# Designing a minibinder for a phage transglycosylase SLT domain protein

The target is a transglycosylase SLT domain-containing protein from an uncultured Caudovirales phage.

Target sequence: MTTPLLSLTAMLAAMTPMQRDNAEVVLLMNAIGAVESGLDYKAKGDDGKAVGAWQMHPAAWITANQWRERQGLDPIPRRRWDVPDNQRQIAKAYVMWLKARLFDEGVTKPTAEQVYLCFSMGYSGSKAIGHDMAKAPRAKADAAARVGNIYRELIK

Starting binder: SKEEEKEIDELIEEIQEILLGKIKEKKDIFKSTISDIIKELKRDITELFDPKEAIKFLKEILKAVKKQ

Modelled complex:
């Protein structure tokens, strides 16, 4: 009885550590996008300030580009959010930056829920409550739980 | 070379087909995620490896996914 995801697990195991970390970020960001918008690349929220599948605000887009530049990559202008791959690369960069922030404070293997709290509340907002879902606003805690459930289904 | 680039594309497609074939009863999120992982794998390999190393690496991945 092989599950549908055993082949993905085998692929991840064959990857280099860097490629595996990258793939795991893609898994997590797709779980986040599913909860944020149903992966709707045309979504607009918060009076147009939140755009795309990941509903990212201008500040998050700036932070993602700063991280990209530190990695030697070109920034992606927010005005080009209409291109789906631009949204994906920005979301990937932002999630990687969040994981780096968590790593720096000693959370070296953050849960999907912890990363989502940082995504939803901002890193500083989540840190102020100790990255603890029990202390988060109910709507954000419920969304984090949904992200966690989707992520575990993808990686299983 | 152009021949090596074609072989890379064929290996990528075969890996993707095997993974997608195993999730037929799953939600669209699994299909999208597999496609995105494959895109990122191709991007990494084409940027970091010469074509011969890329082909060798992709053959190891293909072997691993076929084993399941």
């Amino acid at each position: 009885m092989t599950t549908p995801l055993l082949s993905l697990t085998a692929m991840l195991a064959a990857m280099t550590p860097m490629q595996r970390d990258n793939a795991e970020v893609v898994l997590l960001m797709n779980a986040i996008g599913a909860v944020e918008s149903g992966l709707d690349y045309k979504a607009k929220g918060d009076d147009g300030k939140a755009v795309g599948a990941w509903q990212m605000h201008p500040a998050a887009w700036i932070t993602a580009n700063q991280w990209r530049e530190r990695q030697g990559l070109d920034p992606i202008p927010r005005r080009r959010w209409d291109v789906p791959d631009n949204q994906r690369q920005i979301a990937k960069a932002y999630v990687m930056w969040l994981k780096a922030r968590l790593f720096d404070e000693g959370v070296t293997k953050p849960t999907a829920e912890q990363v989502y709290l940082c995504f939803s509340m901002g890193y500083s907002g989540s840190k102020a409550i100790g990255h603890d879902m029990a202390k988060a606003p109910r709507a954000k805690a419920d969304a984090a739980a949904r992200v966690g459930n989707i992520y575990r289904e993808l990686i299983k | 070379s152009k021949e090596e680039e074609k072989e890379i594309d064929e290996l990528i497609e075969e890996i993707q087909e095997i993974l997608l074939g195993k999730i037929k009863e799953k939600k669209d999120i699994f299909k999208s995620t597999i496609s995105d992982i494959i895109k990122e794998l191709k991007r990494d390999i084409t940027e970091l490896f010469d074509p011969k190393e890329a082909i060798k690496f992709l053959k190891e991945i293909l072997k691993a996914v076929k084993k399941q």

All structures here are computed, and every verdict on binding is a prediction drawn from a modeled interface, not a measurement.

## Helix 2 and its neighbors

The first variant, L19Y/E40L, is predicted to bind far worse than the starting binder, which remains the parent sequence. In the parent, L19 on helix 1 rests against the target's S7 and M11, while E40 on helix 2 hydrogen-bonds to target Q89 and forms a salt bridge with K92. Leucine can make neither polar interaction, and tyrosine needs more room at 19. The variant has no reliable bound structure, and either substitution could be responsible.

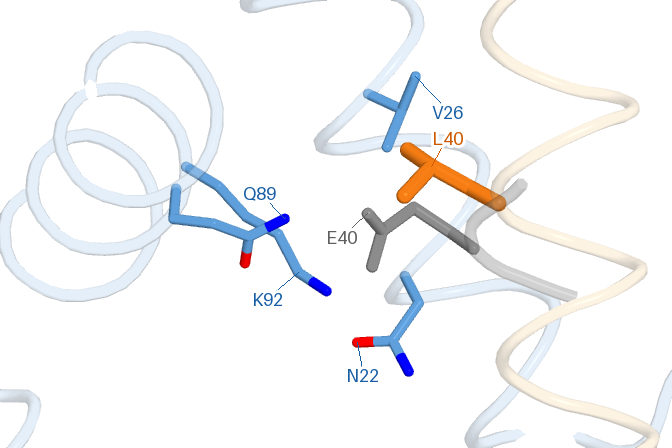
E40L near target N22, V26, Q89 and K92, with the old side chain gray, the new one orange and target residues blue. Throughout, dashed lines are the polar contacts of just the one model drawn; only those that persist from model to model count as bonds in the text.

I29V/D36H/E60K is predicted to bind better and becomes the parent sequence. The smaller V29 keeps touching target N30 and exchanges L154 for A34, L39 and I150. H36 gives up aspartate's salt bridge with target R88 but retains the hydrogen bond to N30 and lies against V26, M29 and R88. On helix 3, K60 reaches target A14 and hydrogen-bonds to its backbone, where glutamate had no lasting contact. All three may contribute.

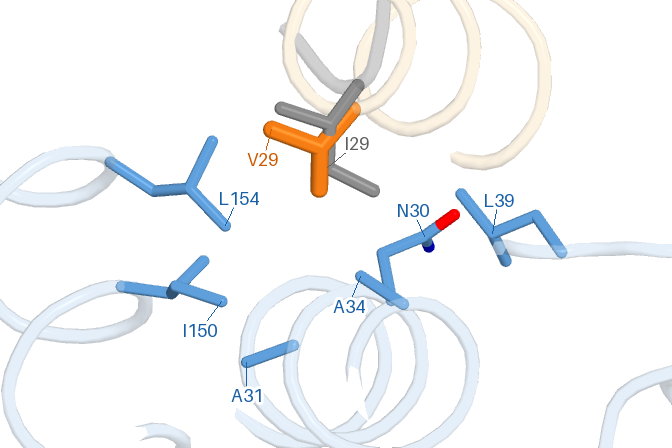
I29V among target N30, A31, A34, L39, I150 and L154.

With I23L/T33N/F57H, predicted binding is much worse, and the model cannot place the binder with confidence. The parent's I23, in a loop, touches target P4; T33 sits against L27, N30 and L154; and F57 covers M15 and Q19. Asparagine and histidine bring more polar groups to partly greasy surfaces, a plausible but unproven cause.

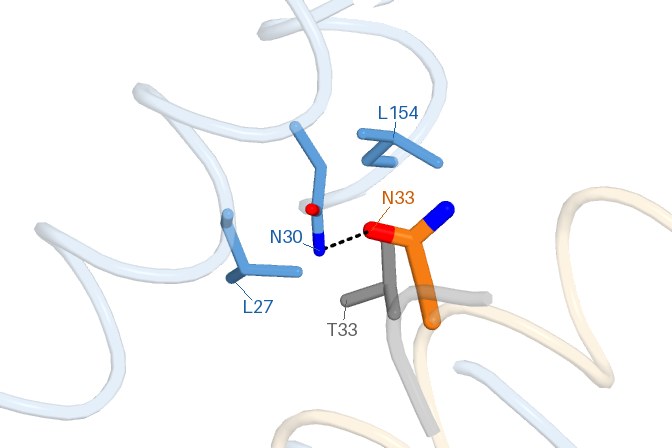
T33N beside target L27, N30 and L154.

F30M/R43K is also predicted to bind far worse, with no dependable docking. On helix 2, F30 lays its ring against target L5, E153 and L154, and R43 pairs with target D85. Both replacements look conservative, but methionine lacks the flat, rigid ring and lysine lacks arginine's broad hydrogen-bonding head.

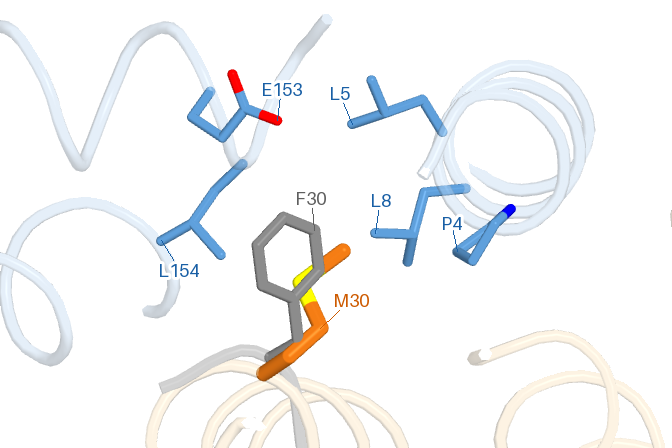
F30M with target P4, L5, L8, E153 and L154.

## The edges of the binding face

K22E/S32D/F57L leaves predicted binding about the same, so the parent sequence stays. Position 22 on helix 1 moves from target T3 to P4 and S7, hydrogen-bonding to the latter. D32 trades serine's hydrogen bond with target N30 for contact with L39, and L57 only grazes A14 and Q19. Either gains and losses cancel, or these positions matter little.

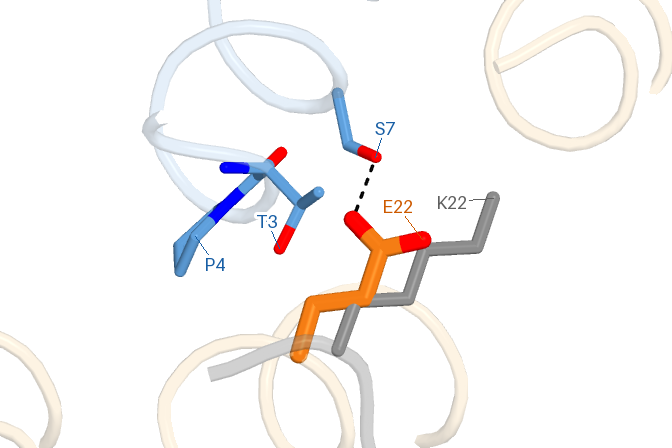
K22E near target T3, P4 and S7.

For E40R/Q68Y, the prediction is far worse binding, without a trustworthy complex. Arginine puts a positive charge where E40 paired with the target's K92, so repulsion is a reasonable suspect. However, the binder's terminal Q68 lies against target L6, S7 and A10, and a bulky tyrosine there could also interfere.

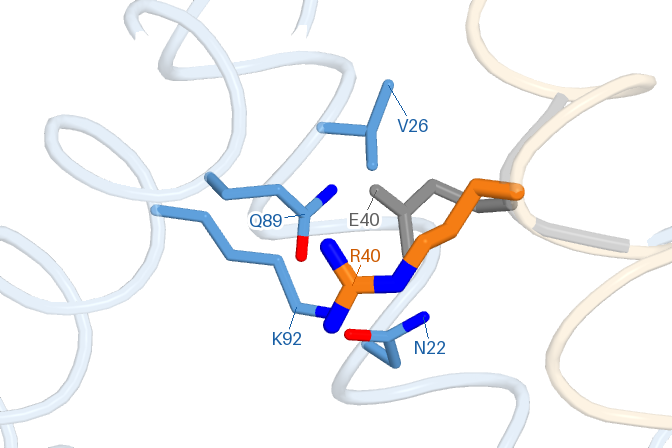
E40R, laid onto the parent's pose, with target N22, V26, Q89 and K92.

## Nonpolar contacts at positions 19, 29 and 30

L19F/V29I is predicted to bind much worse and finds no convincing placement. Isoleucine adds bulk where V29 meets target N30, A34, L39 and I150, but the starting binder docked with isoleucine there. Suspicion therefore leans toward position 19, beside target S7, where both aromatic replacements have accompanied a steep decline.

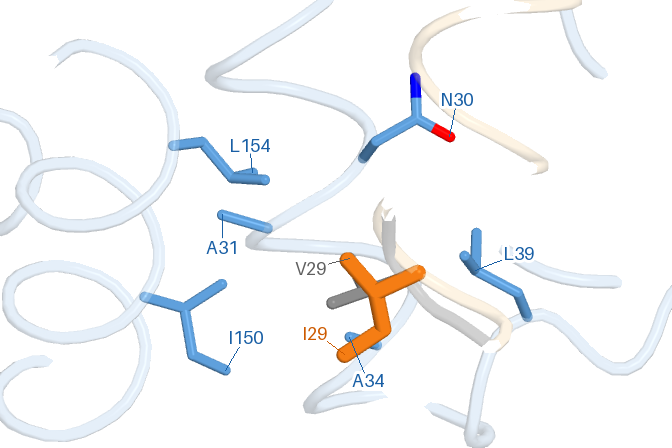
V29I among target N30, A31, A34, L39, I150 and L154.

Predicted binding is again far worse for F30N/S32L/D44Y, whose position on the target is uncertain. Asparagine removes the ring that covered target L154, leucine cannot reproduce S32's hydrogen bond to N30, and tyrosine enlarges a helix 2 residue that only brushed target N22.

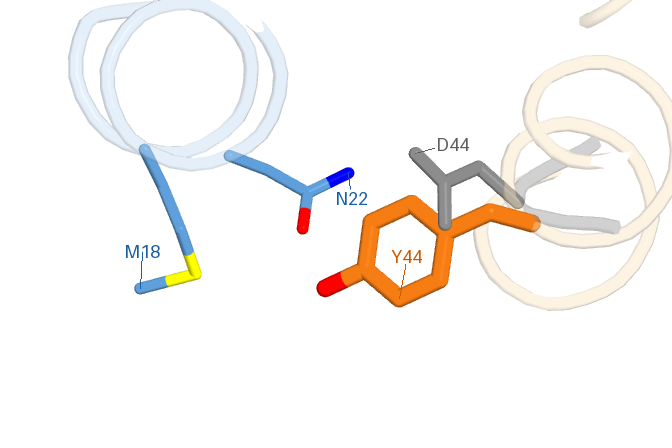
D44Y, laid onto the parent's pose, near target M18 and N22.

F30A/S32D, too, is predicted to bind far worse, with no settled arrangement. This pair is more informative because S32D already appeared in a variant that held level. The likelier cause is F30A, since a lone methyl group cannot fill the ring's place against target L5, E153 and L154.

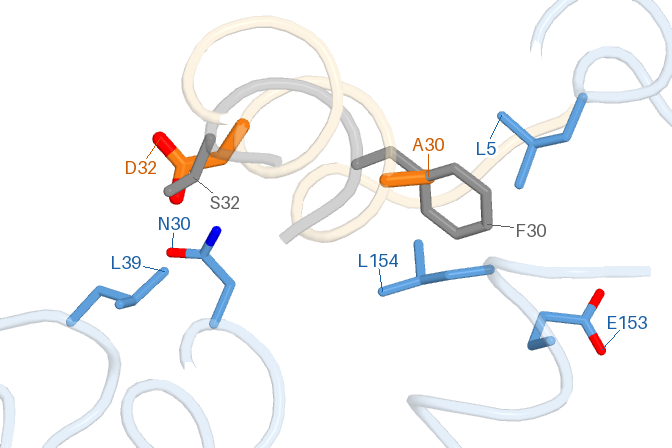
F30A and S32D with target L5, N30, L39, E153 and L154.

## Position 36 and helix 3

H36Q/F57M is predicted to bind better and takes over as the parent sequence. Q36 preserves histidine's contacts with target V26, M29 and R88, including the hydrogen bond to N30. M57 just skims target T16 and Q19, where phenylalanine sat against M15 and Q19. These contacts do not explain the gain, though shifts elsewhere might: binder K39 now forms a salt bridge with target D85, and binder L19 regains M11.

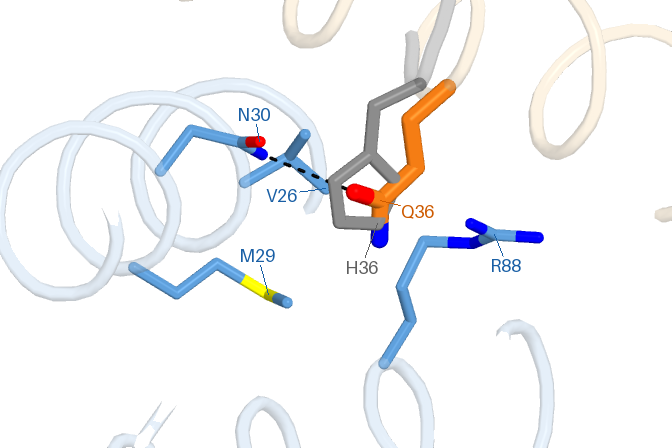
H36Q against target V26, M29, N30 and R88.

I23N/A64K is predicted to bind worse. N23 loses isoleucine's contact with target P4 and only glances off S7. On helix 3, K64 keeps alanine's contact with target A10 and adds A14, while binder F30 slips away from E153. The lost nonpolar contact in the loop may outweigh whatever lysine adds.

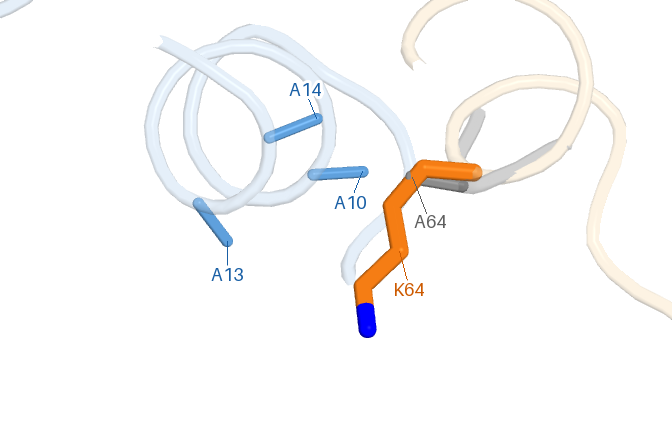
A64K beside target A10, A13 and A14.

S32V/L48F/Q68R makes little difference to predicted binding and is not carried forward. V32 drops the hydrogen bond to target N30, but binder T33 picks one up, perhaps compensating. F48 loses leucine's faint contact with target M18, and R68 stays on L6 and S7 while leaving A10. These positions seem to allow some variation.

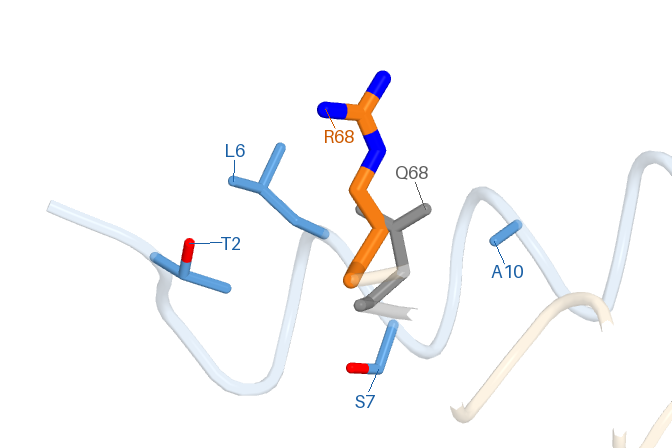
Q68R near target T2, L6, S7 and A10.

## The middle of helix 2 and the flanking loops

With I23A/K39H/M57K, the binder is predicted to bind far worse. A23 hardly reaches target P4, and K57 makes only passing contact with T16. H39 loses lysine's salt bridge to target D85 and has no lasting partner, although it also relieves the like-charge approach to R88. Losing both the loop's packing and the salt bridge could account for the decline.

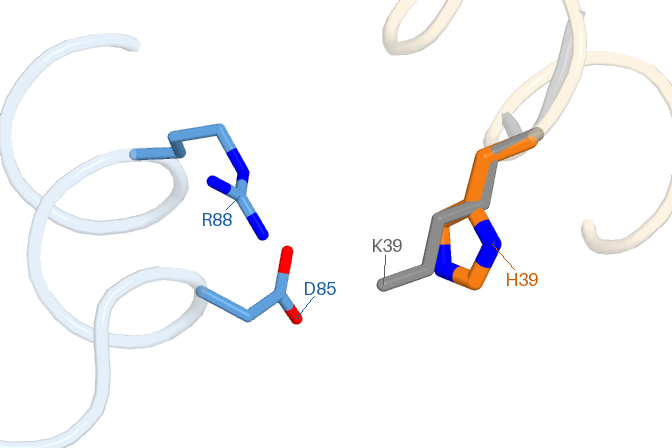
K39H near target D85 and R88.

K26I/T33Q/D44E is predicted to bind much worse and yields no credible complex. The binder's K26 and D44 only brushed target E153 and N22, respectively, whereas T33 sat directly against L27 and N30. As with asparagine earlier, an amide may fit poorly where the compact, branched threonine was, though neither was tested alone.

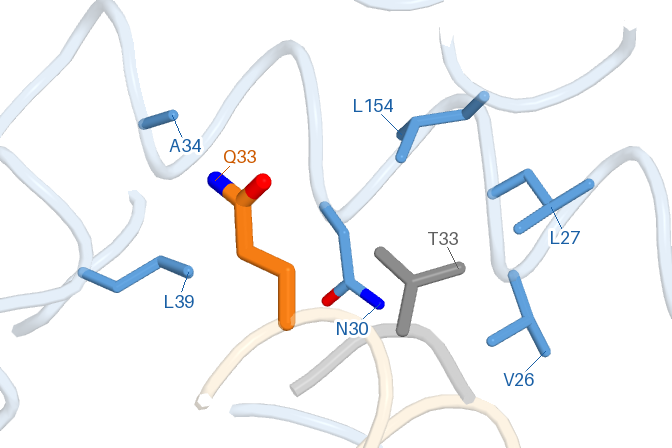
T33Q with target V26, L27, N30, A34, L39 and L154.

I37V/F49Y is predicted to bind better and is adopted as the parent sequence. V37 keeps target V26, releases A23 and L27, and touches M11, while binder T33 recovers its contact with L154. In the loop after helix 2, Y49 lightly meets target T16 and Q19, where phenylalanine had no steady partner. The smaller valine may let the helix settle more comfortably, but tyrosine could share the credit.

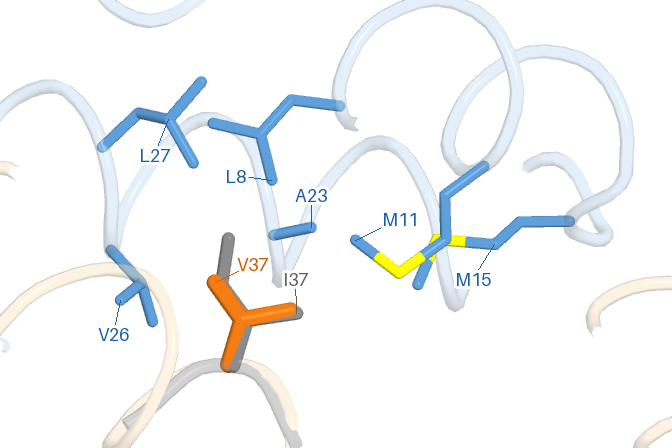
I37V among target L8, M11, M15, A23, V26 and L27.

For Q36H/R43K, the prediction is worse binding. Histidine touches the same target residues as glutamine and keeps the hydrogen bond to N30. K43 only grazes target Q89, whereas R43 sat near the like-charged K92, and binder L41 loses target Q19. The contacts offer no clear explanation, but the direction agrees with the earlier gain on leaving histidine.

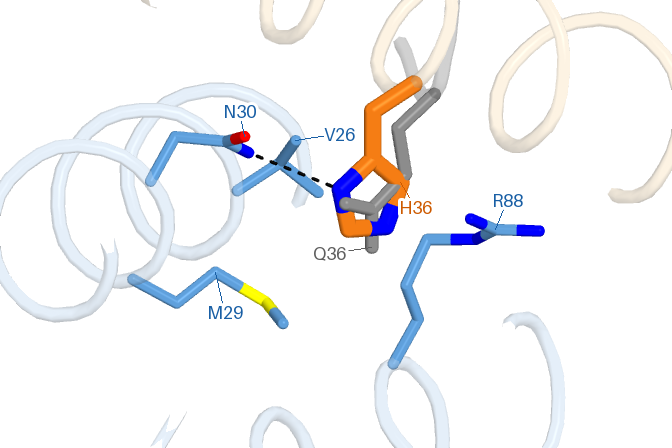
Q36H against target V26, M29, N30 and R88.

K27L/F30D/M57V is predicted to bind far worse, with no well-defined complex. The binder's loop residue K27 had no persistent contact and M57 only slight ones, so F30D is the leading suspect. It removes the ring from target L154 and would place a negative charge near E153.

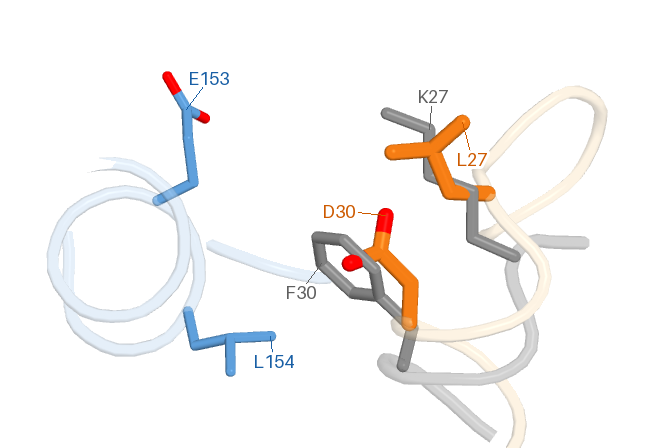
F30D and K27L with target E153 and L154.

Q36D/I61V is predicted to bind worse. D36 keeps the hydrogen bond to target N30 and restores the salt bridge with R88, but gives up packing against V26 and M29. On helix 3, V61 holds target M11 and loses A14. Binder R43 replaces K39 as the partner of target D85, and binder S32 and E40 lose hydrogen bonds to N30 and N22, respectively. The new charge pairs apparently do not repay these losses.

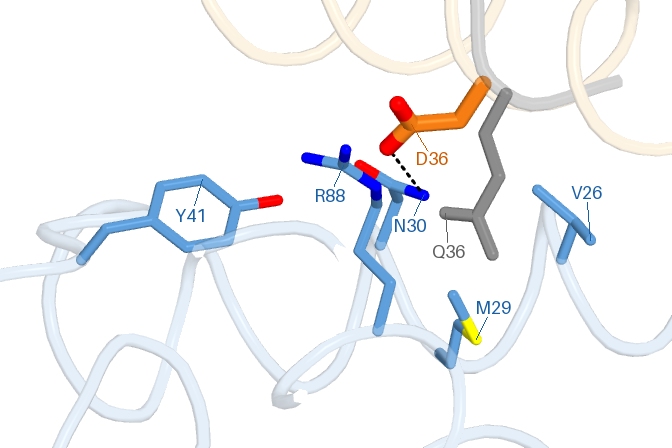
Q36D with target V26, M29, N30, Y41 and R88.

## The whole interface

The best design carries I29V/D36Q/I37V/F49Y/F57M/E60K relative to the start. It is predicted to bind far better than the starting binder, with a confidently modeled interface.

Final binder: SKEEEKEIDELIEEIQEILLGKIKEKKDVFKSTISQVIKELKRDITELYDPKEAIKMLKKILKAVKKQ

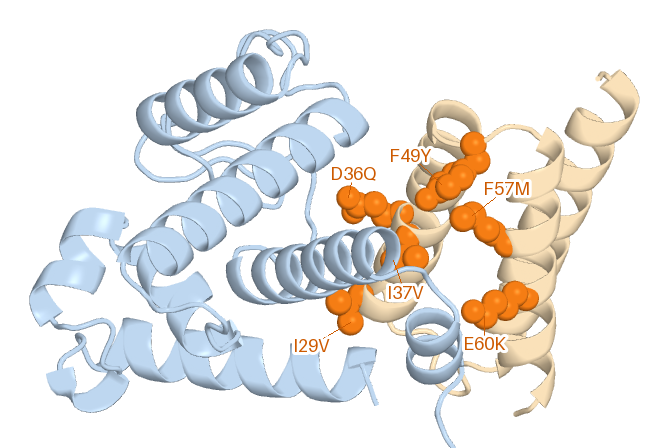
The final complex, with the target pale blue, the binder pale orange and side chains that differ from the start as orange spheres.

The predictions favor a binder whose helix 2 presents closely fitted side chains: valine at 29 against target A34, L39 and I150, phenylalanine at 30 against E153 and L154, threonine at 33 against L27 and N30, and valine at 37 against M11 and V26. Binder L19, I61 and V65 add nonpolar cover around target M11, L41 meets M15, and isoleucine is preferred at loop position 23.

On the polar side, they favor glutamine at 36, which combines packing with a hydrogen bond to target N30, lysine at 39 opposite D85, and glutamate at 40 opposite Q89 and K92. Positions 32, 57 and 68 appear more forgiving, though not every replacement fares well.

The strongest warning is against replacing F30, since every variant that does so is predicted to bind far worse. The predictions also discourage aromatics at 19, amides at 33, small or polar residues at 23, lysine at 43 and removing the negative charge at 40. Because substitutions always came in groups, each preference is an inference from the pattern across variants.